The target is the small ribosomal subunit protein bS6 from the Bacteroidota/Chlorobiota group.

Target sequence: MAQKYQYELTYVISGVVKQNQVDDIVRKVNHLIESNDGDVLEVDEWGNQRLAYEIDRKRSGYYVNMYFQAPGELVPRLERELDINDDVLRYLTLRMDAKMRRHYEQRKKRRAQEAAEEEAADESDEE

Starting nanobody sequence (numbered sequentially, not by an antibody scheme): EVQLVESGGGVVQPGGSLRLSCVASRIISRRSSMAWYRQTPGNQRDWLATISGSGFTMYADSVKGRFTVSRDNAKNTVYLQMNSLRPEDTALYYCRDLTDLYWGQGTLVTVSS

This is the structural model for those sequences.
């Protein structure tokens, strides 16, 4: 049985493509993973954002964050598919251990709480 | 066209159990990962559990030990067994195909004394 590792993948799709094209790209990524002995575990579409990755200039686009497990051999193939796709502006694949997975869960929880607090504040201000 | 239909929701007392089902109409591969999410009013949908085509399962910390995801490929159905239910589990529960990103319409679970 091949050794599988857990990964976090974040990638940015050009903001000029339409939502159905975004959906097609995400589906293609997910299919590639599952067709090559991988398991997609979570997909969180962050949507249009100005999110700065530390090594590059400010970027805007449609952000997808996902969690999967796969044999290590899949990662270079996945990254090549992302590289050759003109609509994918950038990506970052991180191999995760148990400590990083706990941090990932905590980041998701904080994002959900912050979104809820912003929504509640908006409702109060509109009064 | 692909449809995901959740069922099994209802009203239950705290400490009770419910089993949700998600039936896919067709095209969902036996290799597709399927997930359960829930949503309370005014909030984003929260991921709860995933079961992969190979049978690997993963759970959010908030439900680990209380919820169990399983699948019956012969029936093209995914289940969520929910035990030790709490009032904070009250939500609209959705299944999701993670390969093609289809959502079901949801089934309501209410946990109240």

All structures and effects on binding described here are computed predictions, not laboratory measurements.

## Trial 1: S33W

Following S33W, the binder is predicted to bind the target far less tightly. Its CDR1 residue Ser33 hydrogen bonds to the target's Glu34, through both backbone and side chain, and to the backbone of the target's Val40. The tryptophan variant has no reliable pose, probably because an indole cannot fit where a small hydroxyl does.

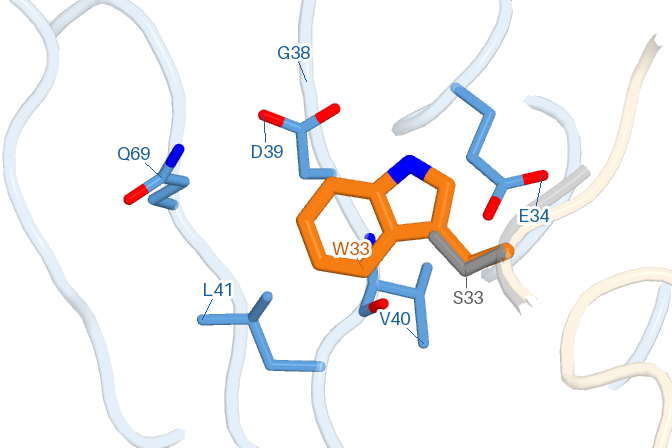
S33W overlaid on the parent's pose near target Glu34, Asp39 and Val40, with the old side chain gray, the new one orange and target residues blue. Here and below, any dashes link polar atoms that lie close in one sampled model; some don't hold up in repeat predictions, and the text doesn't count them.

## Trial 2: T99Q

The predicted effect of T99Q on binding is neutral. In CDR3, Thr99 hydrogen bonds to the target's Glu34 and, through its backbone, to Asn30. Glutamine keeps the Glu34 bond, loses the other and rests against the target's His31, which also gains a hydrogen bond from the binder's Asp100. These changes seem to cancel, and Thr99 stays.

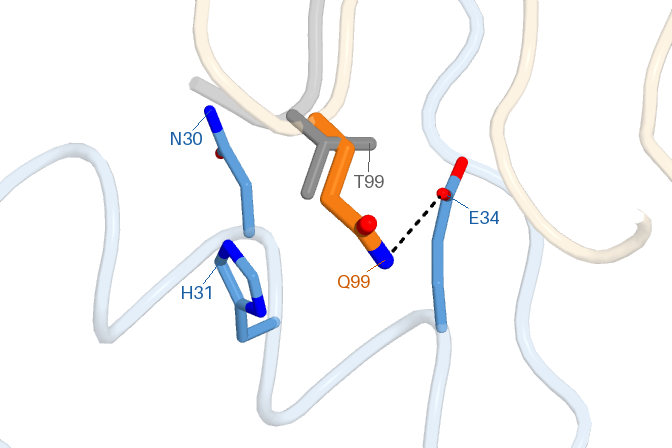
T99Q with target Asn30, His31 and Glu34.

## Trial 3: R31Y

Against the target, the R31Y variant is predicted to perform far worse than the parent sequence. Arg31, in CDR1, only grazes the target's Glu34, Asp37 and Gly38, yet with tyrosine the binder cannot be placed reliably. A positive charge may matter beside this acidic patch even without close contact.

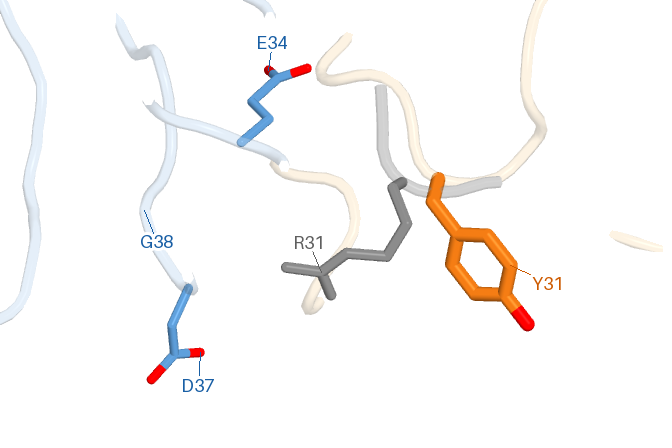
R31Y overlaid on the parent's pose, with target Glu34, Asp37 and Gly38.

## Trial 4: F56W

The modelled outcome of F56W for target engagement is a loss. Phe56, in CDR2, lies against the target's Leu41 and Gln69. Tryptophan touches the same pair, and the bond from the binder's Asp100 to the target's His31 appears again. The larger ring finds no new partner, but the contacts do not explain the decline.

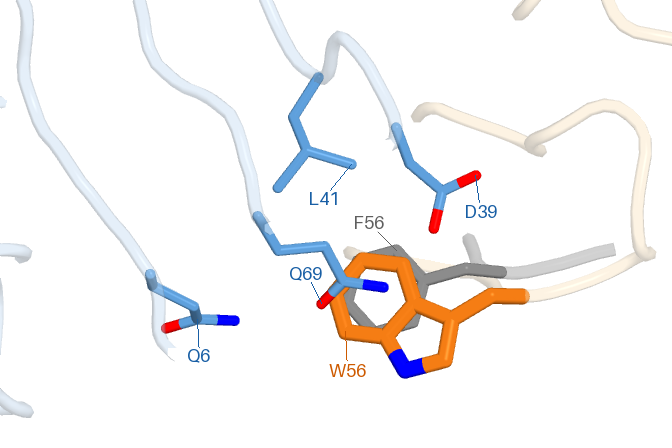
F56W with target Gln6, Asp39, Leu41 and Gln69.

## Trial 5: L101Y

For L101Y, the computed change in binding is a decrease. The CDR3 residue Leu101 makes hydrophobic contact with the target's Val26, on a helix, and Val43, on a strand. Tyrosine leaves the binding mode uncertain, suggesting that a long, rigid ring with a polar tip suits this spot less well than leucine.

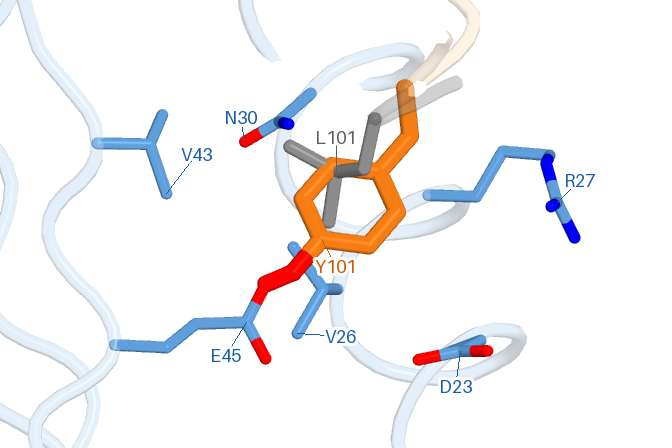
L101Y with target Val26, Arg27, Val43 and Glu45.

## Trial 6: T50N

Following T50N, the binder is expected to bind less tightly. Thr50, in CDR2, both hydrogen bonds to the backbone of the target's Leu41 and packs against that residue. No dependable pose emerges with asparagine. Its amide can form hydrogen bonds, but it has a different reach and lacks threonine's methyl group, so it probably cannot do both jobs.

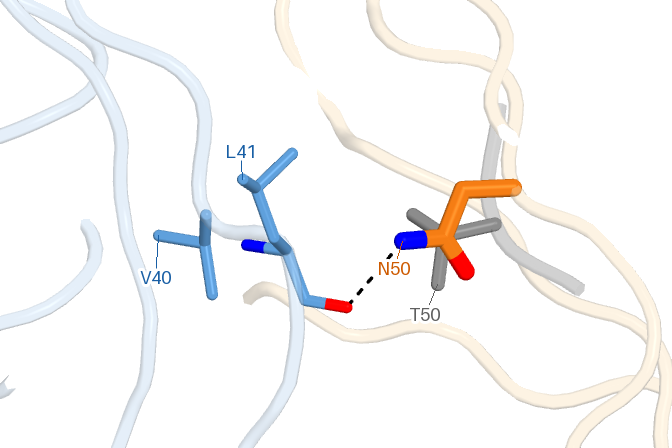
T50N with target Val40 and Leu41.

## Trial 7: S52K

The predicted effect of S52K on binding is strongly negative. Ser52, in CDR2, sits against the target's Asp39. Lysine could in principle form a salt bridge there, but the variant has no well-defined pose. Lack of room likely outweighs the complementary charge.

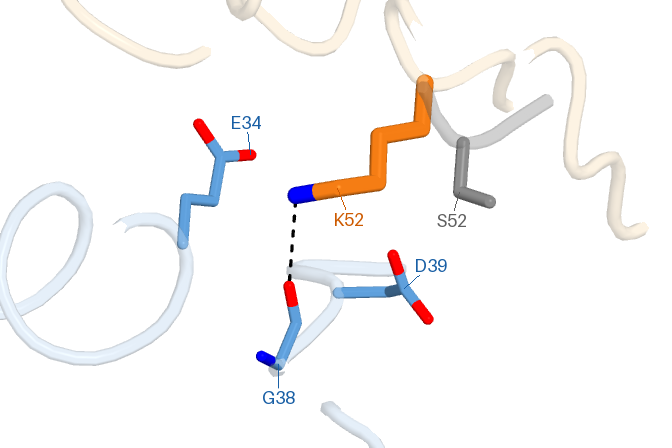
S52K with target Glu34, Gly38 and Asp39.

## Trial 8: R31K

The R31K variant is predicted to perform better against the target than the parent sequence. Where arginine brushes the target's Glu34, Asp37 and Gly38, lysine brushes only Glu34, keeping the positive charge in a slimmer side chain. The binder's Asp100 gains its hydrogen bond to the target's His31, but that also happens with T99Q and F56W, so the contacts alone do not explain the gain. R31K is carried into the parent sequence.

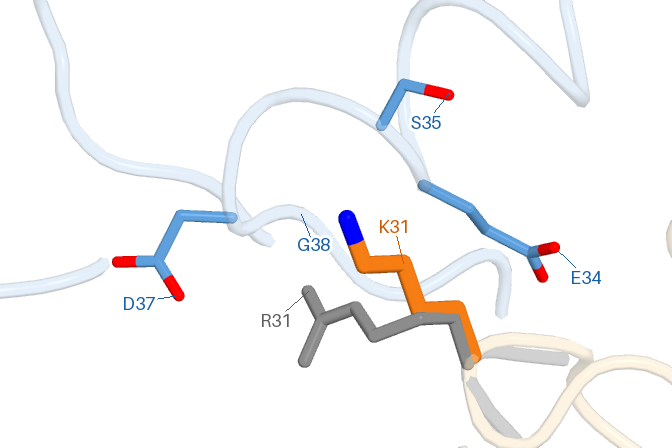
R31K with target Glu34, Ser35, Asp37 and Gly38.

## Trial 9: L101F

The modelled outcome of L101F for target engagement is a large loss. In the current parent sequence, Leu101 leans on the target's Val43, and phenylalanine leaves the complex without a trustworthy pose. Since this ring has no hydroxyl, aromatic size or shape now looks a likelier problem than tyrosine's polarity.

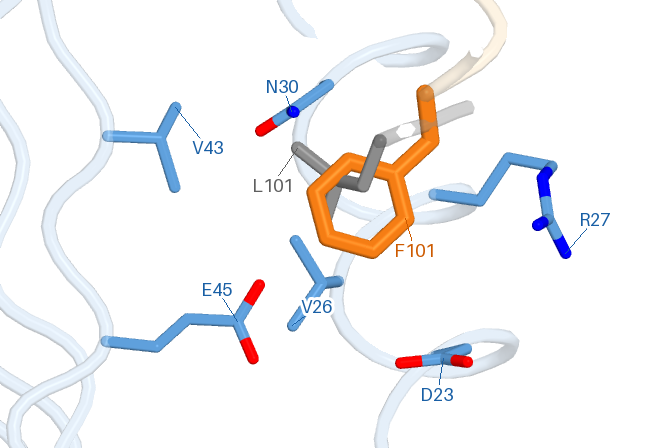
L101F with target Val26, Arg27, Val43 and Glu45.

## Trial 10: L101G

For L101G, the predicted change in binding is a decrease. Removing the side chain removes the contact with the target's Val43, and glycine makes no lasting contact of its own. New packing between the binder's Ser33 and the target's Val40 does not make up the difference. Position 101 appears to need some hydrophobic bulk, though less than a ring.

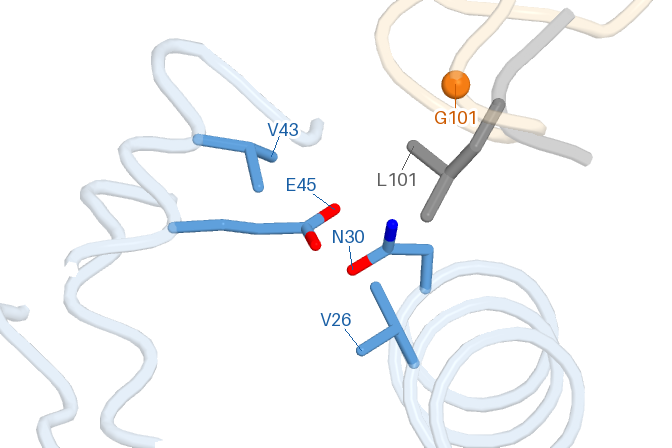
L101G with target Val26, Asn30, Val43 and Glu45.

## Trial 11: L98D

Following L98D, the binder is predicted to bind much less tightly. Leu98, in CDR3, covers the target's Val40 and Leu41 while its backbone hydrogen bonds to Asn30. The aspartate variant cannot be positioned with confidence. Burying a carboxylate against nonpolar side chains is probably costly, especially on a surface that is already acidic.

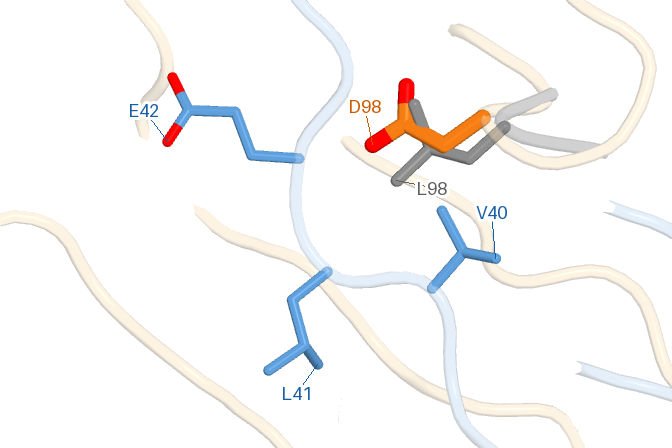
L98D overlaid on the parent's pose, with target Val40, Leu41 and Glu42.

## Trial 12: G53L

The computed effect of G53L on binding is strongly negative. Gly53 has no persistent contact with the target, yet leucine leaves the pose unresolved. The glycine lies in CDR2 between Ser52 and Ser54, both of which meet the target's Asp39. A side chain here may crowd the interface or disturb a turn that relies on glycine's flexibility.

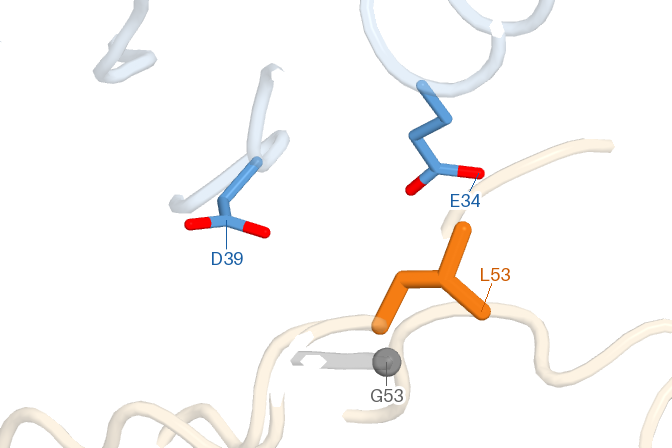
G53L overlaid on the parent's pose, with target Glu34 and Asp39.

## Trial 13: S52Y

Against the target, the S52Y variant is expected to perform far worse than the parent sequence. Serine's close fit against the target's Asp39 gives way to an uncertain binding mode. Tyrosine keeps a hydroxyl and lysine offers a charge, but both are much larger than serine, which points to size as the limit.

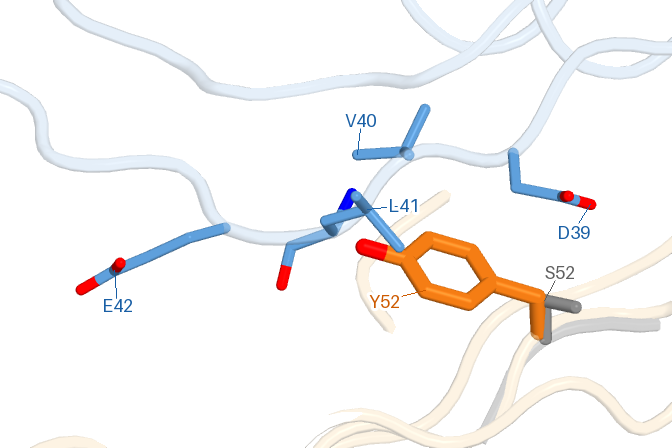
S52Y overlaid on the parent's pose, with target Asp39, Val40, Leu41 and Glu42.

## Trial 14: K31N

The predicted outcome of K31N for target engagement is a large loss. The binder's Lys31 makes only glancing contact with the target's Glu34, but asparagine yields no reliable pose. Both neutral residues tried here fare much worse than the basic residues they replace, which supports a role for electrostatic attraction.

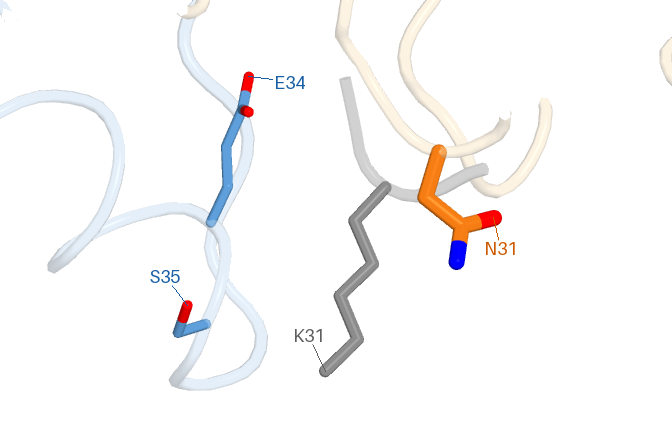
K31N overlaid on the parent's pose, with target Glu34 and Ser35.

## Trial 15: T50Y

For T50Y, the modelled change in binding is a large decrease. The binder's Thr50 holds the target's Leu41 by packing and a hydrogen bond to its backbone, whereas the tyrosine variant has no convincing placement. Its hydroxyl likely sits too far out to make that bond. Together with T50N, this suggests that the site selects for threonine's compact shape.

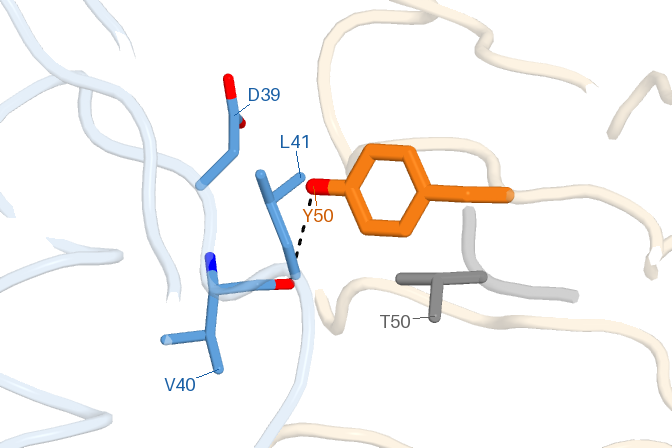
T50Y with target Asp39, Val40 and Leu41.

## Trial 16: S32N

Following S32N, the binder is predicted to bind more tightly. Ser32, in CDR1, just reaches the target's Glu34, and asparagine lightly touches His31 as well. Elsewhere, the binder's Ser33 gains packing on the target's Val40, Met58 on Arg101 and Leu101 on Arg27, while Leu98 loses Val40 and Leu101 loses Val43. The benefit may come from this resettling of the interface more than from the amide's own contacts. S32N joins R31K in the parent sequence.

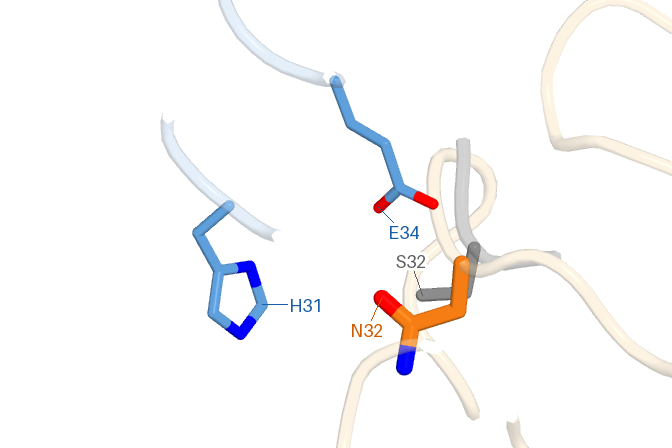
S32N with target His31 and Glu34.

## Trial 17: L98I

The predicted effect of L98I on binding is neutral. Like the binder's Leu98, isoleucine hydrogen bonds through its backbone to the target's Asn30 and packs against Leu41, and it also restores contact with Val40. Set beside L98D, this suggests that hydrophobic character matters more here than exact branching. Leu98 is retained.

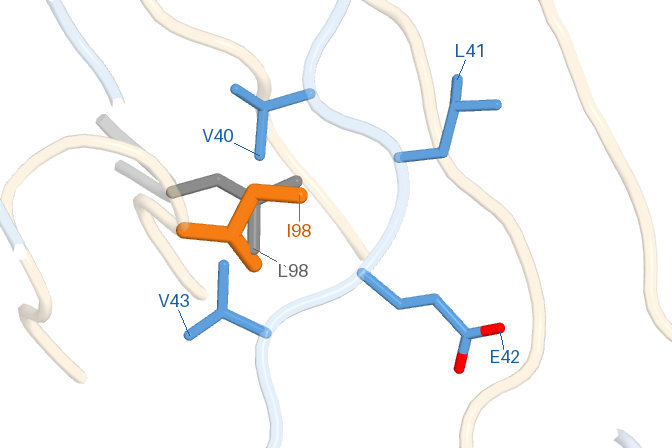
L98I with target Val40, Leu41, Glu42 and Val43.

## Trial 18: D100Y

The D100Y variant is computed to perform worse against the target than the parent sequence. Asp100, in CDR3, hydrogen bonds to the target's His31 and, through its backbone, to Arg27. Tyrosine keeps the backbone bond and lies along Arg27, but gives up His31.

The binder's Leu98 and Leu101 regain the target's Val40 and Val43, while Ser33 loses packing on Val40, Thr99 on Glu34 and Leu101 on Arg27. A carboxylate probably suits the histidine and arginine of this helix better than a ring does.

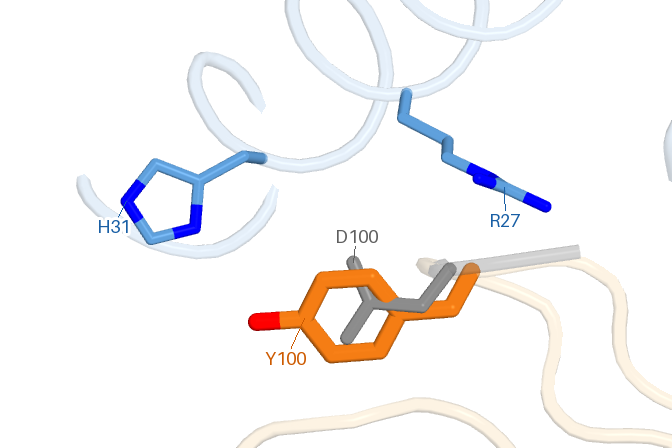
D100Y with target Arg27 and His31.

## Trial 19: L101F

The expected outcome of L101F for target engagement, now with Asn32 in the binder, is again a large loss. Leu101 here rests on the target's Val26 and Arg27, and phenylalanine once more gives no dependable pose. The poor fit of a ring seems to persist even after leucine's contacts have shifted.

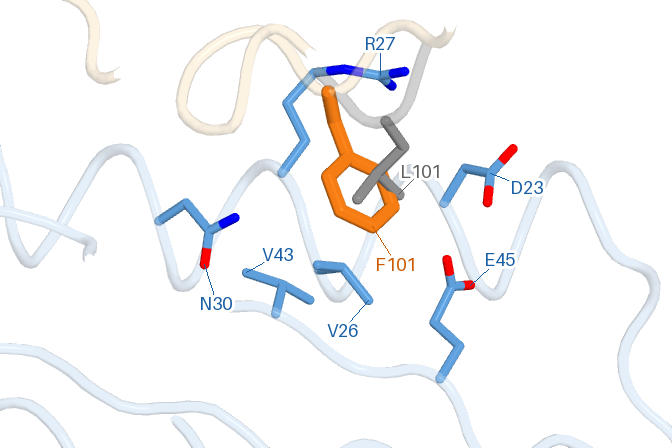
L101F with target Asp23, Val26, Arg27 and Val43.

## The resulting design

The best design carries R31K and S32N. It is predicted to bind far better than the starting nanobody, with moderate confidence in the modelled interface.

Final sequence: EVQLVESGGGVVQPGGSLRLSCVASRIISRKNSMAWYRQTPGNQRDWLATISGSGFTMYADSVKGRFTVSRDNAKNTVYLQMNSLRPEDTALYYCRDLTDLYWGQGTLVTVSS

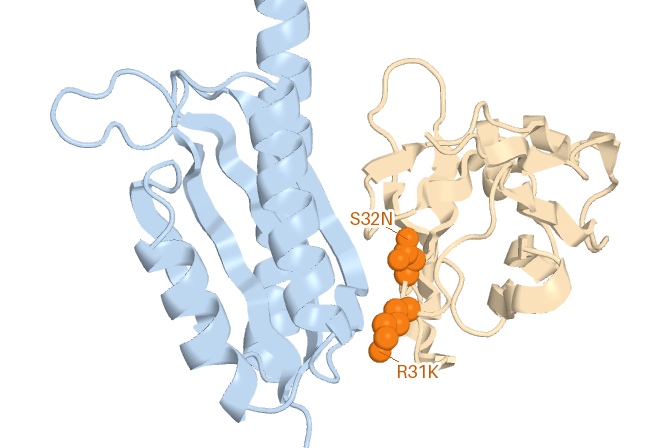
The whole final complex, with the target pale blue, the binder pale orange and the side chains changed by R31K and S32N as orange spheres.

## What this target wants from a binder

Along the target's strand from Asp39 to Glu45, the predictions favor small polar residues next to hydrophobic cover for Leu41. The binder's Ser33 and Thr50 hydrogen bond to the backbone of Val40 and Leu41, and Ser52 and Ser54 bond to Asp39, with Gly53 between them. Leu41 is covered by the binder's Phe56, which does better than tryptophan, by Met58, and by leucine or isoleucine at 98. The binder's Trp47 meets Glu42, and Arg96 bonds to the Val43 backbone and forms a salt bridge with Glu45. Trp47, Ser54, Met58 and Arg96 are not varied, so their preferences are untested.

Along the target's helix, the predictions favor a CDR3 whose backbone bonds to Arg27 and Asn30. They also favor threonine or glutamine at 99 for Glu34, aspartate at 100 for His31, and leucine at 101 against Val26 and Arg27. Both predicted gains come from the CDR1 rim, where direct contact is light: lysine at 31 beside the acidic patch, and asparagine at 32.

The predictions argue against larger side chains at binder positions 33, 50, 52 and 53, losing the positive charge at 31, an acid at 98, tyrosine at 100, and either an aromatic ring or glycine at 101.